# A helical minibinder against an HxlR-type helix-turn-helix protein

The target was an HTH HxlR-type domain-containing protein from Alphaproteobacteria, and the sequence used may represent a single domain.

Target sequence: MTTPAYQDCPVEDALRILTGKWRLLVLFRLCKGPQRFNALQRSLSPVTQKVLTITLRKLEADGLIWRKSANTIPPEVTYGLTEHGAALEPVLDALGRWRMGEADRSRKHTRKVQR

Its binding site was largely helical. A nonpolar stretch, including Val11, Leu15, Leu18, Leu24, Leu25 and Phe28, was bordered by charged residues such as Glu12, Lys21, Lys32 and Glu89, and by a loop carrying Ser45 and Pro46. The binder was a 65-residue chain that met this surface with two helices.

Starting design: SPYDGLTRDEKMETAADRRERLLGEILGMVRRARAEGDPEALRRAAELAARTIAELRRDFDEITQ

Computed backbone of the complex, before any changes:
């Protein structure tokens, strides 16, 4: 029997992924739908192009966003949330309602998700 | 209010800085709760993270309206 997931902490992993200054705000904007780079930069003004580029590369490397060049002239680069990225906020909401000490074999309470 | 008297761009920068600071503090709480084997502290830190993200989301939505 492998050790239960109690040694891994999804809350810690999620928070660590979100520790970039601009990472969470980029995700908030992309929750509203896919965005071209320049539209994303305008919505997050005063973020610089360099900082936004770095932030997007890290989010893509973590699997939270996708990047796509459209077949247009000139080519447009668009970013959007992956399924994993879109699930991040609901997962944190659910974990906030988690009852660690009451998660044994005798669960007595269930809390509704407020969304 | 941490946003009183700020321009729109200053509000966005402040929100970005507040997000980094607040989530970093909560990450420290989570790490401490794990090191001490304190599941109730871990639950409280997770609740605080969820509330903090919701607050930051509302601030972001207001700034970007």
């Amino acid at each position: 029997m492998t050790t239960p997931a109690y040694q891994d902490c999804p809350v810690e992993d999620a928070l660590r992924i979100l520790t970039g200054k601009w990472r969470l705000l980029v995700l908030f904007r992309l929750c509203k739908g896919p965005q071209r780079f320049n539209a994303l930069q305008r919505s997050l003004s005063p973020v610089t192009q360099k900082v936004l580029t770095i932030t997007l590369r890290k989010l893509e490397a973590d699997g939270l966003i996708w990047r796509k060049s459209a077949n247009t002239i000139p080519p447009e680069v668009t970013y959007g949330l992956t399924e994993h990225g879109a699930a991040l906020e609901p997962v944190l909401d659910a974990l906030g309602r988690w009852r660690m000490g009451e998660a044994d074999r005798s669960r007595k309470h269930t809390r509704k998700v407020q969304r | 209010s941490p946003y009183d008297g700020l321009t729109r761009d200053e509000k966005m920068e402040t929100a970005a800085d507040r997000r980094e600071r607040l989530l970093g503090e909560i990450l420290g709480m989570v790490r401490r709760a794990r090191a001490e084997g304190d599941p109730e502290a871990l639950r409280r830190a997770a609740e605080l993270a969820a509330r903090t993200i919701a607050e930051l989301r509302r601030d972001f939505d207001e700034i970007t309206q």

Every structure and effect described here came from computational prediction, and none was measured. Each mutant was made from, and compared with, the best design at that point, called the baseline. All changes were to the binder.

## 1. R8D

Binder Arg8, in the first helix, hydrogen-bonded to the backbone of target Ser43 and Ser45. Of the baseline and the R8D mutant, the better predicted binder was the baseline. Asp8 made no lasting contact. Aspartate is short and cannot donate hydrogen bonds to backbone carbonyls, which probably explains the loss.

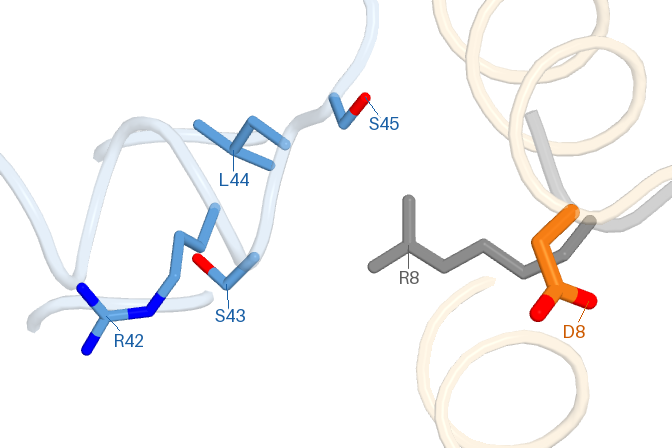
R8D near target Ser43 and Ser45, with the old side chain in gray, the new one in orange and target residues in blue. Only one of the repeated predictions is pictured each time, with dashes for its possible hydrogen bonds; a bond that most other predictions lack is treated as absent in the text.

## 2. R8Y

The same arginine, with its bonds to the target backbone, was changed to tyrosine. On the prediction, R8Y was a non-event for binding. Tyr8 lay against target Ser43 and hydrogen-bonded to its backbone. A long hydrogen-bond donor seemed sufficient here, even without a charge. Arg8 was retained.

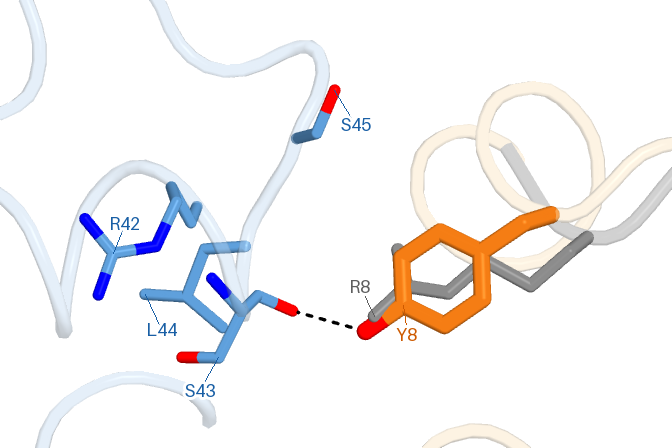
R8Y beside target Arg42, Ser43, Leu44 and Ser45.

## 3. A16P, R34K and R57K

Binder Ala16 rested against target Lys21 and Trp22. Arg34 touched target Cys9, bonded to the Gln7 backbone and paired with Glu12, while Arg57 touched target Phe28 and paired with Glu89. Together, the substitutions sharply reduced predicted affinity, and the mutant could not be placed reliably on the target. A helix-breaking proline was a plausible cause, although its effect was not isolated.

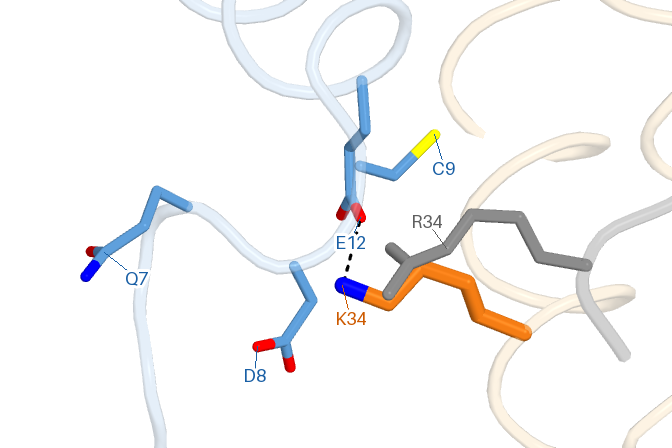
R34K with target Gln7, Asp8, Cys9 and Glu12.

## 4. D9Q

Binder Asp9 hydrogen-bonded to target Ser45 and lay against both Ser45 and Pro46. For D9Q, predicted binding was lower. Gln9 kept the Ser45 interactions but left Pro46, and binder Arg8 lost its bond to the Ser45 backbone. The compact aspartate apparently suited this loop better.

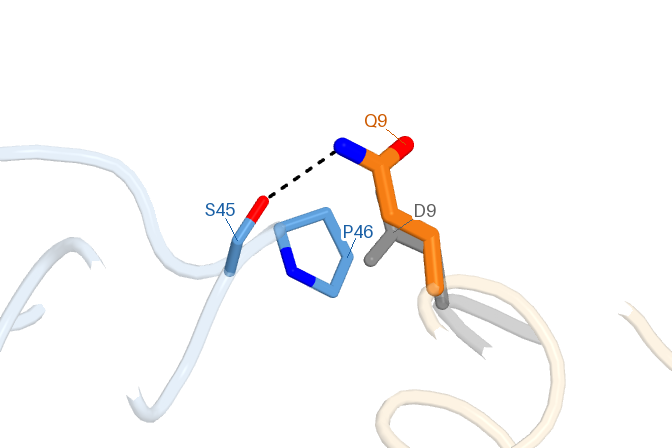
D9Q next to target Ser45 and Pro46.

## 5. A46R

Binder Ala46, in the second helix, sat against target Val11. When A46R was introduced, the modelled complex was far weaker, and no dependable binding arrangement emerged. A long, charged side chain probably could not fit a nonpolar spot that had held only a methyl group.

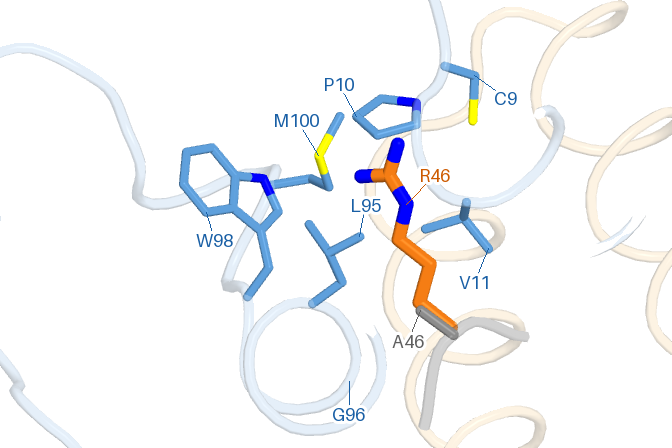
A46R laid onto the baseline's pose, among target Cys9, Val11, Leu95, Trp98 and Met100.

## 6. R19I

Binder Arg19, in the first helix, touched target Leu24. Between the baseline and the R19I mutant, the prediction favored the mutant, which became the new baseline. Ile19 touched target Leu25 as well as Leu24. The gain may have come from removing a bulky positive group near those leucines and target Lys21, and need not have depended on the added contact.

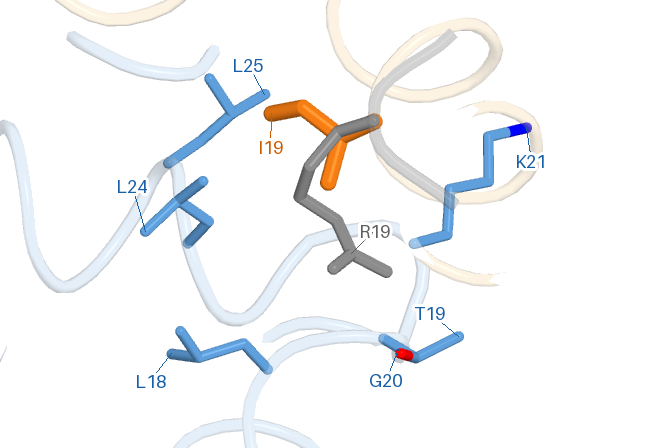
R19I near target Gly20, Lys21, Leu24 and Leu25.

## 7. L23A, E47G and I53V

Binder Leu23 touched target Leu18 and Thr19, Glu47 grazed Gly96, and Ile53 met Leu24 and Phe28. The three changes amounted to a predicted loss for binding. Ala23 retained only Leu18, Gly47 still grazed Gly96, and Val53 exchanged Leu24 for Glu89 and Leu92. Binder Leu27 and Arg31 also stopped lying against target Glu12. Thinner nonpolar packing or a glycine-loosened helix could each have contributed.

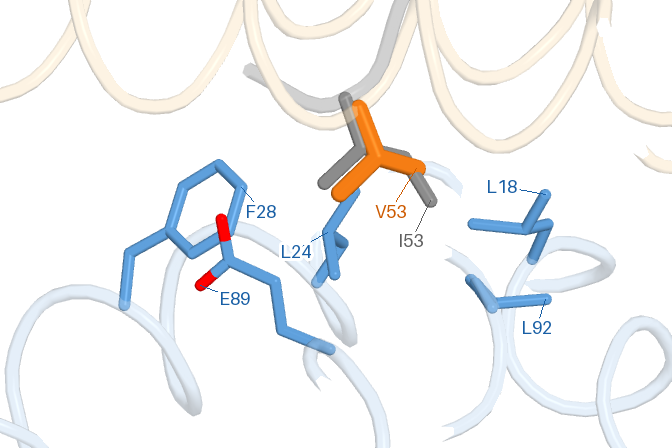
I53V with target Leu18, Leu24, Phe28, Glu89 and Leu92.

## 8. R21E

Binder Arg21, in the first helix, had no persistent partner on the target. The R21E substitution was neutral with respect to predicted affinity and was not kept. Glu21 was equally unengaged, so the charge reversal probably lay too far from the interface to matter.

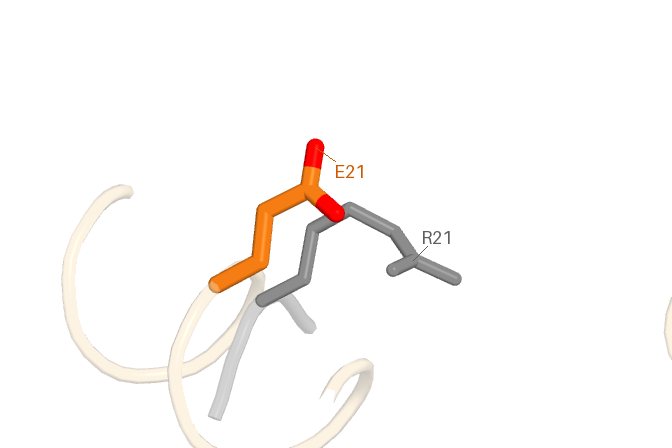
R21E, with no target residue close enough to be drawn.

## 9. R31Y, P39R and L56F

Binder Arg31 formed a salt bridge with target Glu12 but lay near the like-charged Arg16. Pro39 had no regular contact, and Leu56 touched target Phe28. For this mutant, predicted binding was steady, and the baseline stood. Tyr31 touched Glu12 without a salt bridge, Arg39 brushed target Tyr6 and Arg99, and Phe56 added Leu24. The effects may have been small or may have cancelled.

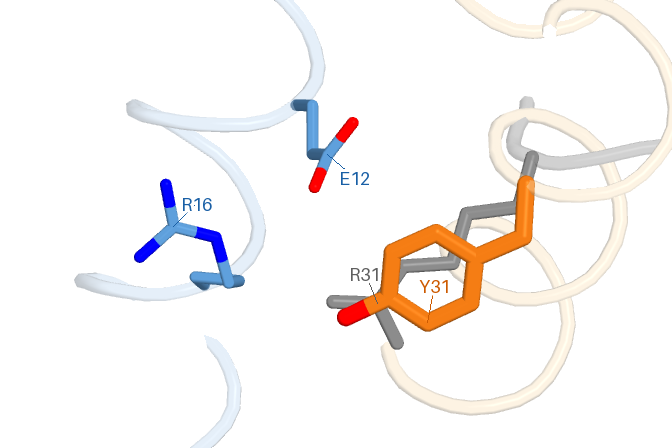
R31Y beside target Glu12 and Arg16.

## 10. T7D, I19S and P39A

Binder Ile19 lay against target Leu24 and Leu25, whereas Thr7, in a loop, and Pro39, in the second helix, made no stable contact. With these changes, the modelled complex was tighter, and all three entered the baseline.

Ser19 only skimmed target Gly20, Lys21 and Leu24, and Asp7 and Ala39 remained unengaged. Elsewhere, binder Glu20 gained contact with target Gly20, Val30 with Leu15, and Arg43 with Trp98. The helices may have seated better, but no single change could be credited. A large nonpolar side chain was evidently not required at position 19.

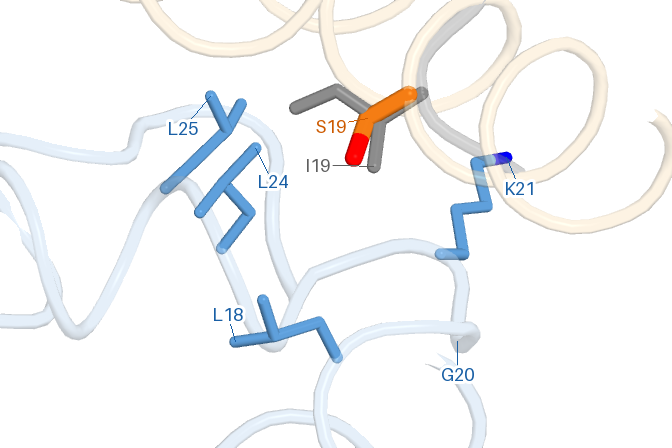
I19S near target Gly20, Lys21, Leu24 and Leu25.

## 11. L23F

Binder Leu23 now touched target Leu15 and Leu18. Neither the baseline nor the L23F mutant was the better predicted binder, and leucine stayed. Phe23 additionally reached target Thr19 and Leu24, but binder Glu20 and Arg43 lost their contacts with target Gly20 and Trp98. The ring seemed to fit, with its gains offset elsewhere.

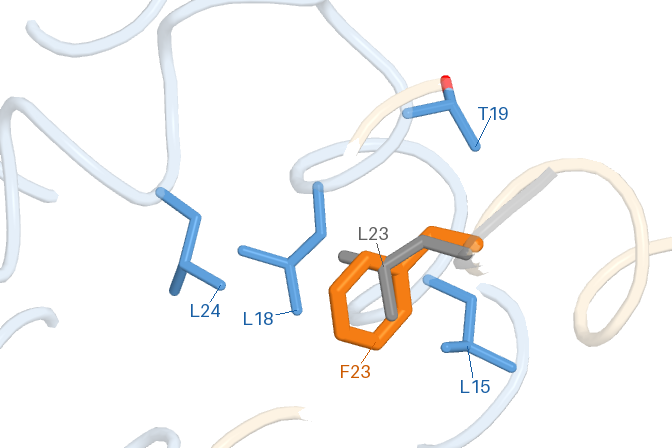
L23F among target Leu15, Leu18, Thr19 and Leu24.

## 12. D9W, R43W and R57W

Binder Asp9 bonded to target Ser45 beside Pro46, Arg43 lay against Trp98 and the like-charged Arg99, and Arg57 touched Phe28 and paired with Glu89. By the computation, the tryptophans were a loss for binding.

Trp57 spread across target Leu24, Phe28, Cys31, Leu88 and Leu92 but gave up the salt bridge, and Trp43 kept only Trp98. Trp9 stayed against the loop without its hydrogen bond, and binder Arg8 lost its backbone bonds. The added nonpolar contact apparently failed to repay these polar losses.

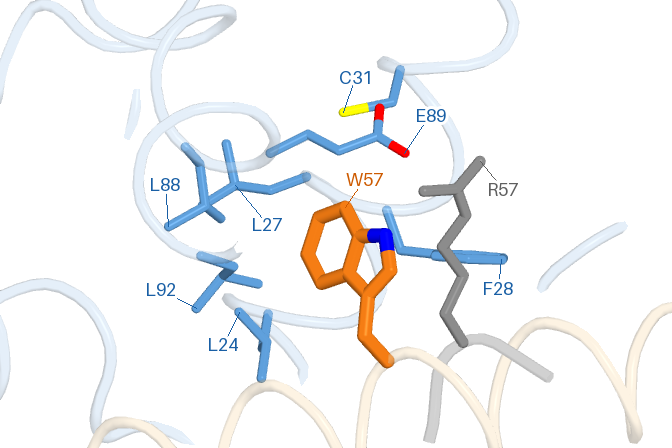
R57W with target Leu24, Phe28, Cys31, Leu88, Glu89 and Leu92.

## 13. M12E

Binder Met12 nestled among target Trp22, Leu44, Ser45 and Pro46. The M12E substitution greatly reduced predicted affinity. The new glutamate held no contact, and binder Arg8 and Asp9 lost their hydrogen bonds to the target. Burying a carboxylate in this mostly nonpolar niche would be costly, and the methionine had probably anchored that end of the helix.

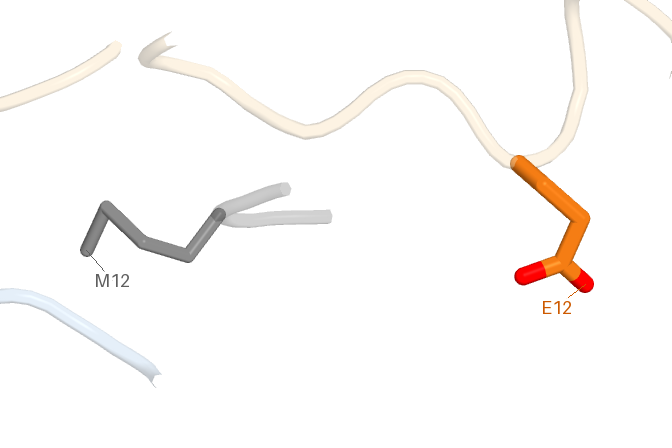
M12E with the old binder laid onto the new pose, where no target residue is close enough to be drawn.

## 14. R31N

Binder Arg31 lay against target Glu12 and formed a salt bridge with it. For R31N, computed binding held level, and the change was not adopted. Asn31 scarcely reached Glu12. As the tyrosine mutant had suggested, this bridge seemed dispensable, perhaps because binder Arg34 could also pair with that glutamate.

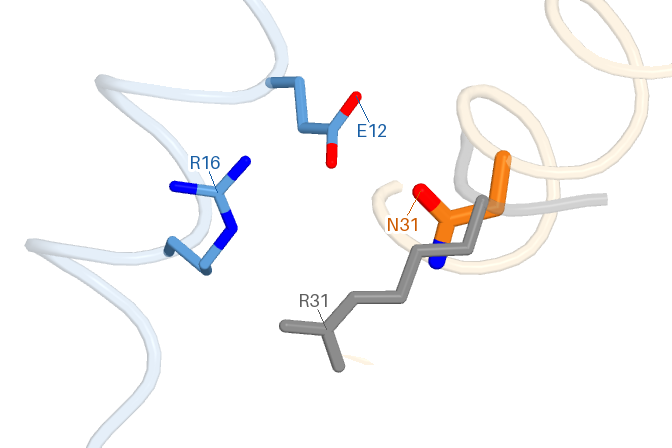
R31N beside target Glu12 and Arg16.

## 15. L56V

Binder Leu56 touched target Leu24 and Phe28. When L56V was introduced, the predicted complex was essentially no different, and leucine was retained. Val56 kept both partners. Together with the earlier mutant containing Phe56, this suggested room for nonpolar side chains of several sizes.

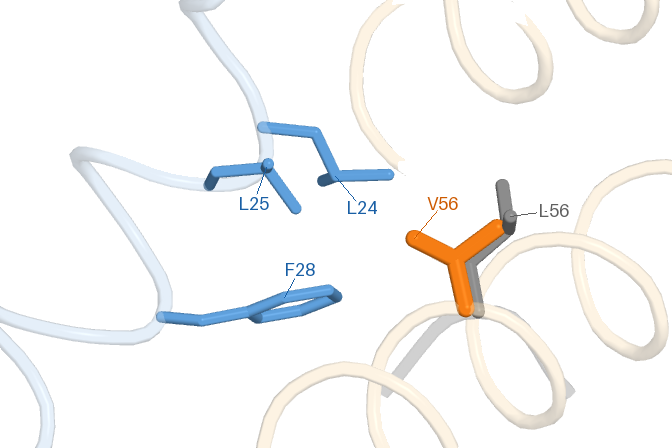
L56V near target Leu24, Leu25 and Phe28.

## 16. L27N, R57W and F60W

Binder Leu27 touched target Glu12, Leu15 and Arg16, and Arg57 met Phe28 and Glu89. Phe60 sat among target Leu25, Phe28, Arg29 and Leu44. Of the baseline and this mutant, the baseline was predicted to bind better.

Asn27 retained only Leu15, Trp57 touched Phe28 and Cys31 without the salt bridge, and Trp60 exchanged Leu44 for Lys32. Binder Arg31 also parted from target Glu12. A polar residue facing Leu15 or crowding by the larger rings could have been responsible.

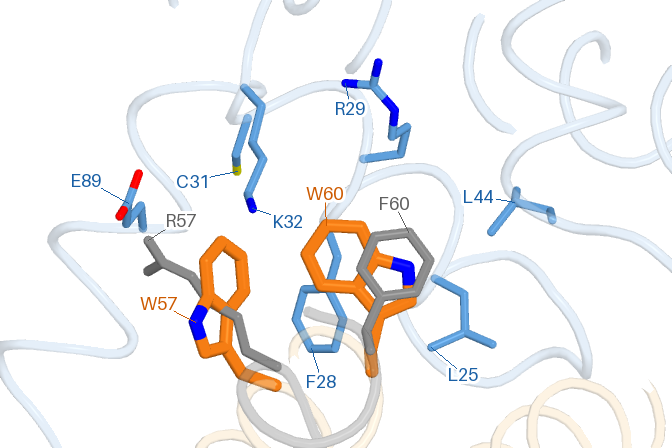
F60W and R57W with target Leu25, Phe28, Arg29, Cys31, Lys32, Leu44 and Glu89.

## 17. A49V, A54N and R57K

Binder Ala49 and Ala54 lightly touched target Leu15 and Glu89, respectively, while Arg57 lay on Phe28 and paired with Glu89. These changes made no appreciable difference to predicted binding and were not kept. Val49 settled against target Leu15 and Leu92, Asn54 brushed Glu89 and Asp93, and Lys57 kept Phe28 without the salt bridge. That bridge appeared nonessential, at least in this combination, making R57K a less likely cause of the large loss in mutant 3.

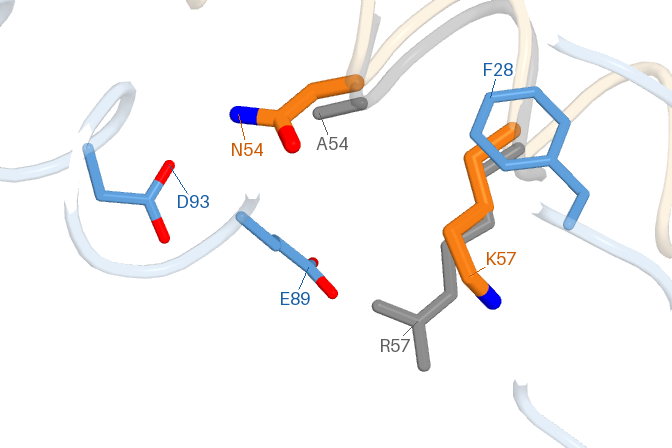
R57K and A54N near target Phe28, Glu89 and Asp93.

## 18. A16L, R43L and D61E

Binder Ala16 rested against target Lys21 and Trp22, Arg43 touched Trp98 and Arg99, and Asp61 paired with Lys32. The substitutions severely lowered predicted affinity. Leu43 kept only Trp98, and Glu61 no longer bridged to Lys32. Leu16 added target Leu25, but binder Glu13 and Asp17 lost their salt bridges to target Lys21. The leucine at position 16 may have wedged the helix away from that lysine, although it was never tried alone.

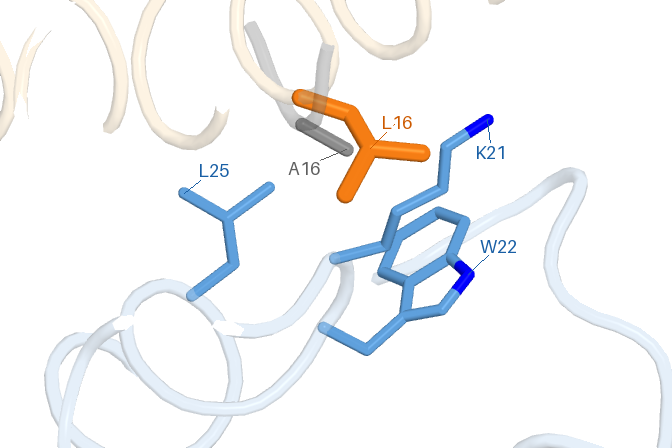
A16L beside target Lys21, Trp22 and Leu25.

## The best design

Mutant 10 was the best overall and was predicted to bind far better than the starting design, with a confidently modelled interface. It carried T7D, P39A and R19S, the last reached by way of isoleucine.

Final design: SPYDGLDRDEKMETAADRSERLLGEILGMVRRARAEGDAEALRRAAELAARTIAELRRDFDEITQ

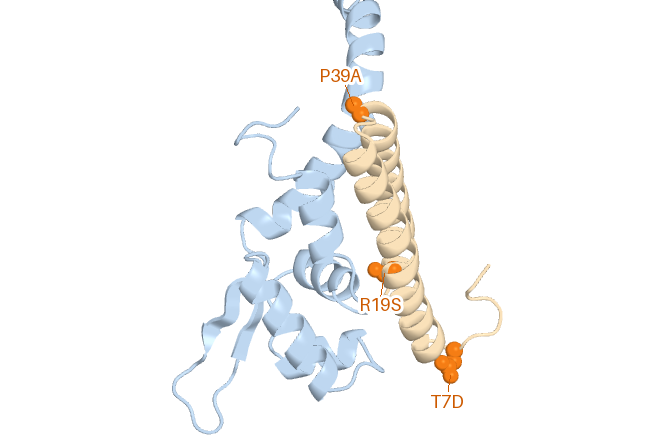
The whole final complex, with the target in pale blue, the binder in pale orange and the side chains that differ from the start as orange spheres.

## What the target wants from a binder

The predictions favored a nonpolar core with well-placed polar groups at its edges. The clearest preferences were for nonpolar Met12 in the niche by target Trp22 and Leu44, and for small Ala46 against target Val11. At the target's Ser43–Pro46 segment, they favored a long hydrogen-bond donor at binder position 8 and compact Asp9. Position 19 fared better with uncharged residues than with arginine.

Evidence from combined changes was less direct. It supported keeping binder Ala16 small, with Glu13 and Asp17 paired to target Lys21 and Asp61 paired to Lys32. It also supported nonpolar Leu23 and Leu27 against target Leu15, and Ile53 and Phe60 around target Phe28. Binder positions 21, 31 and 56 tolerated the replacements tried, and position 23 accepted phenylalanine.

The predictions argued against charged side chains at binder positions 12 and 46, aspartate at 8 and glutamine at 9. More tentatively, they disfavored proline or bulk at 16, and tryptophans that widened contact at the expense of polar bonds.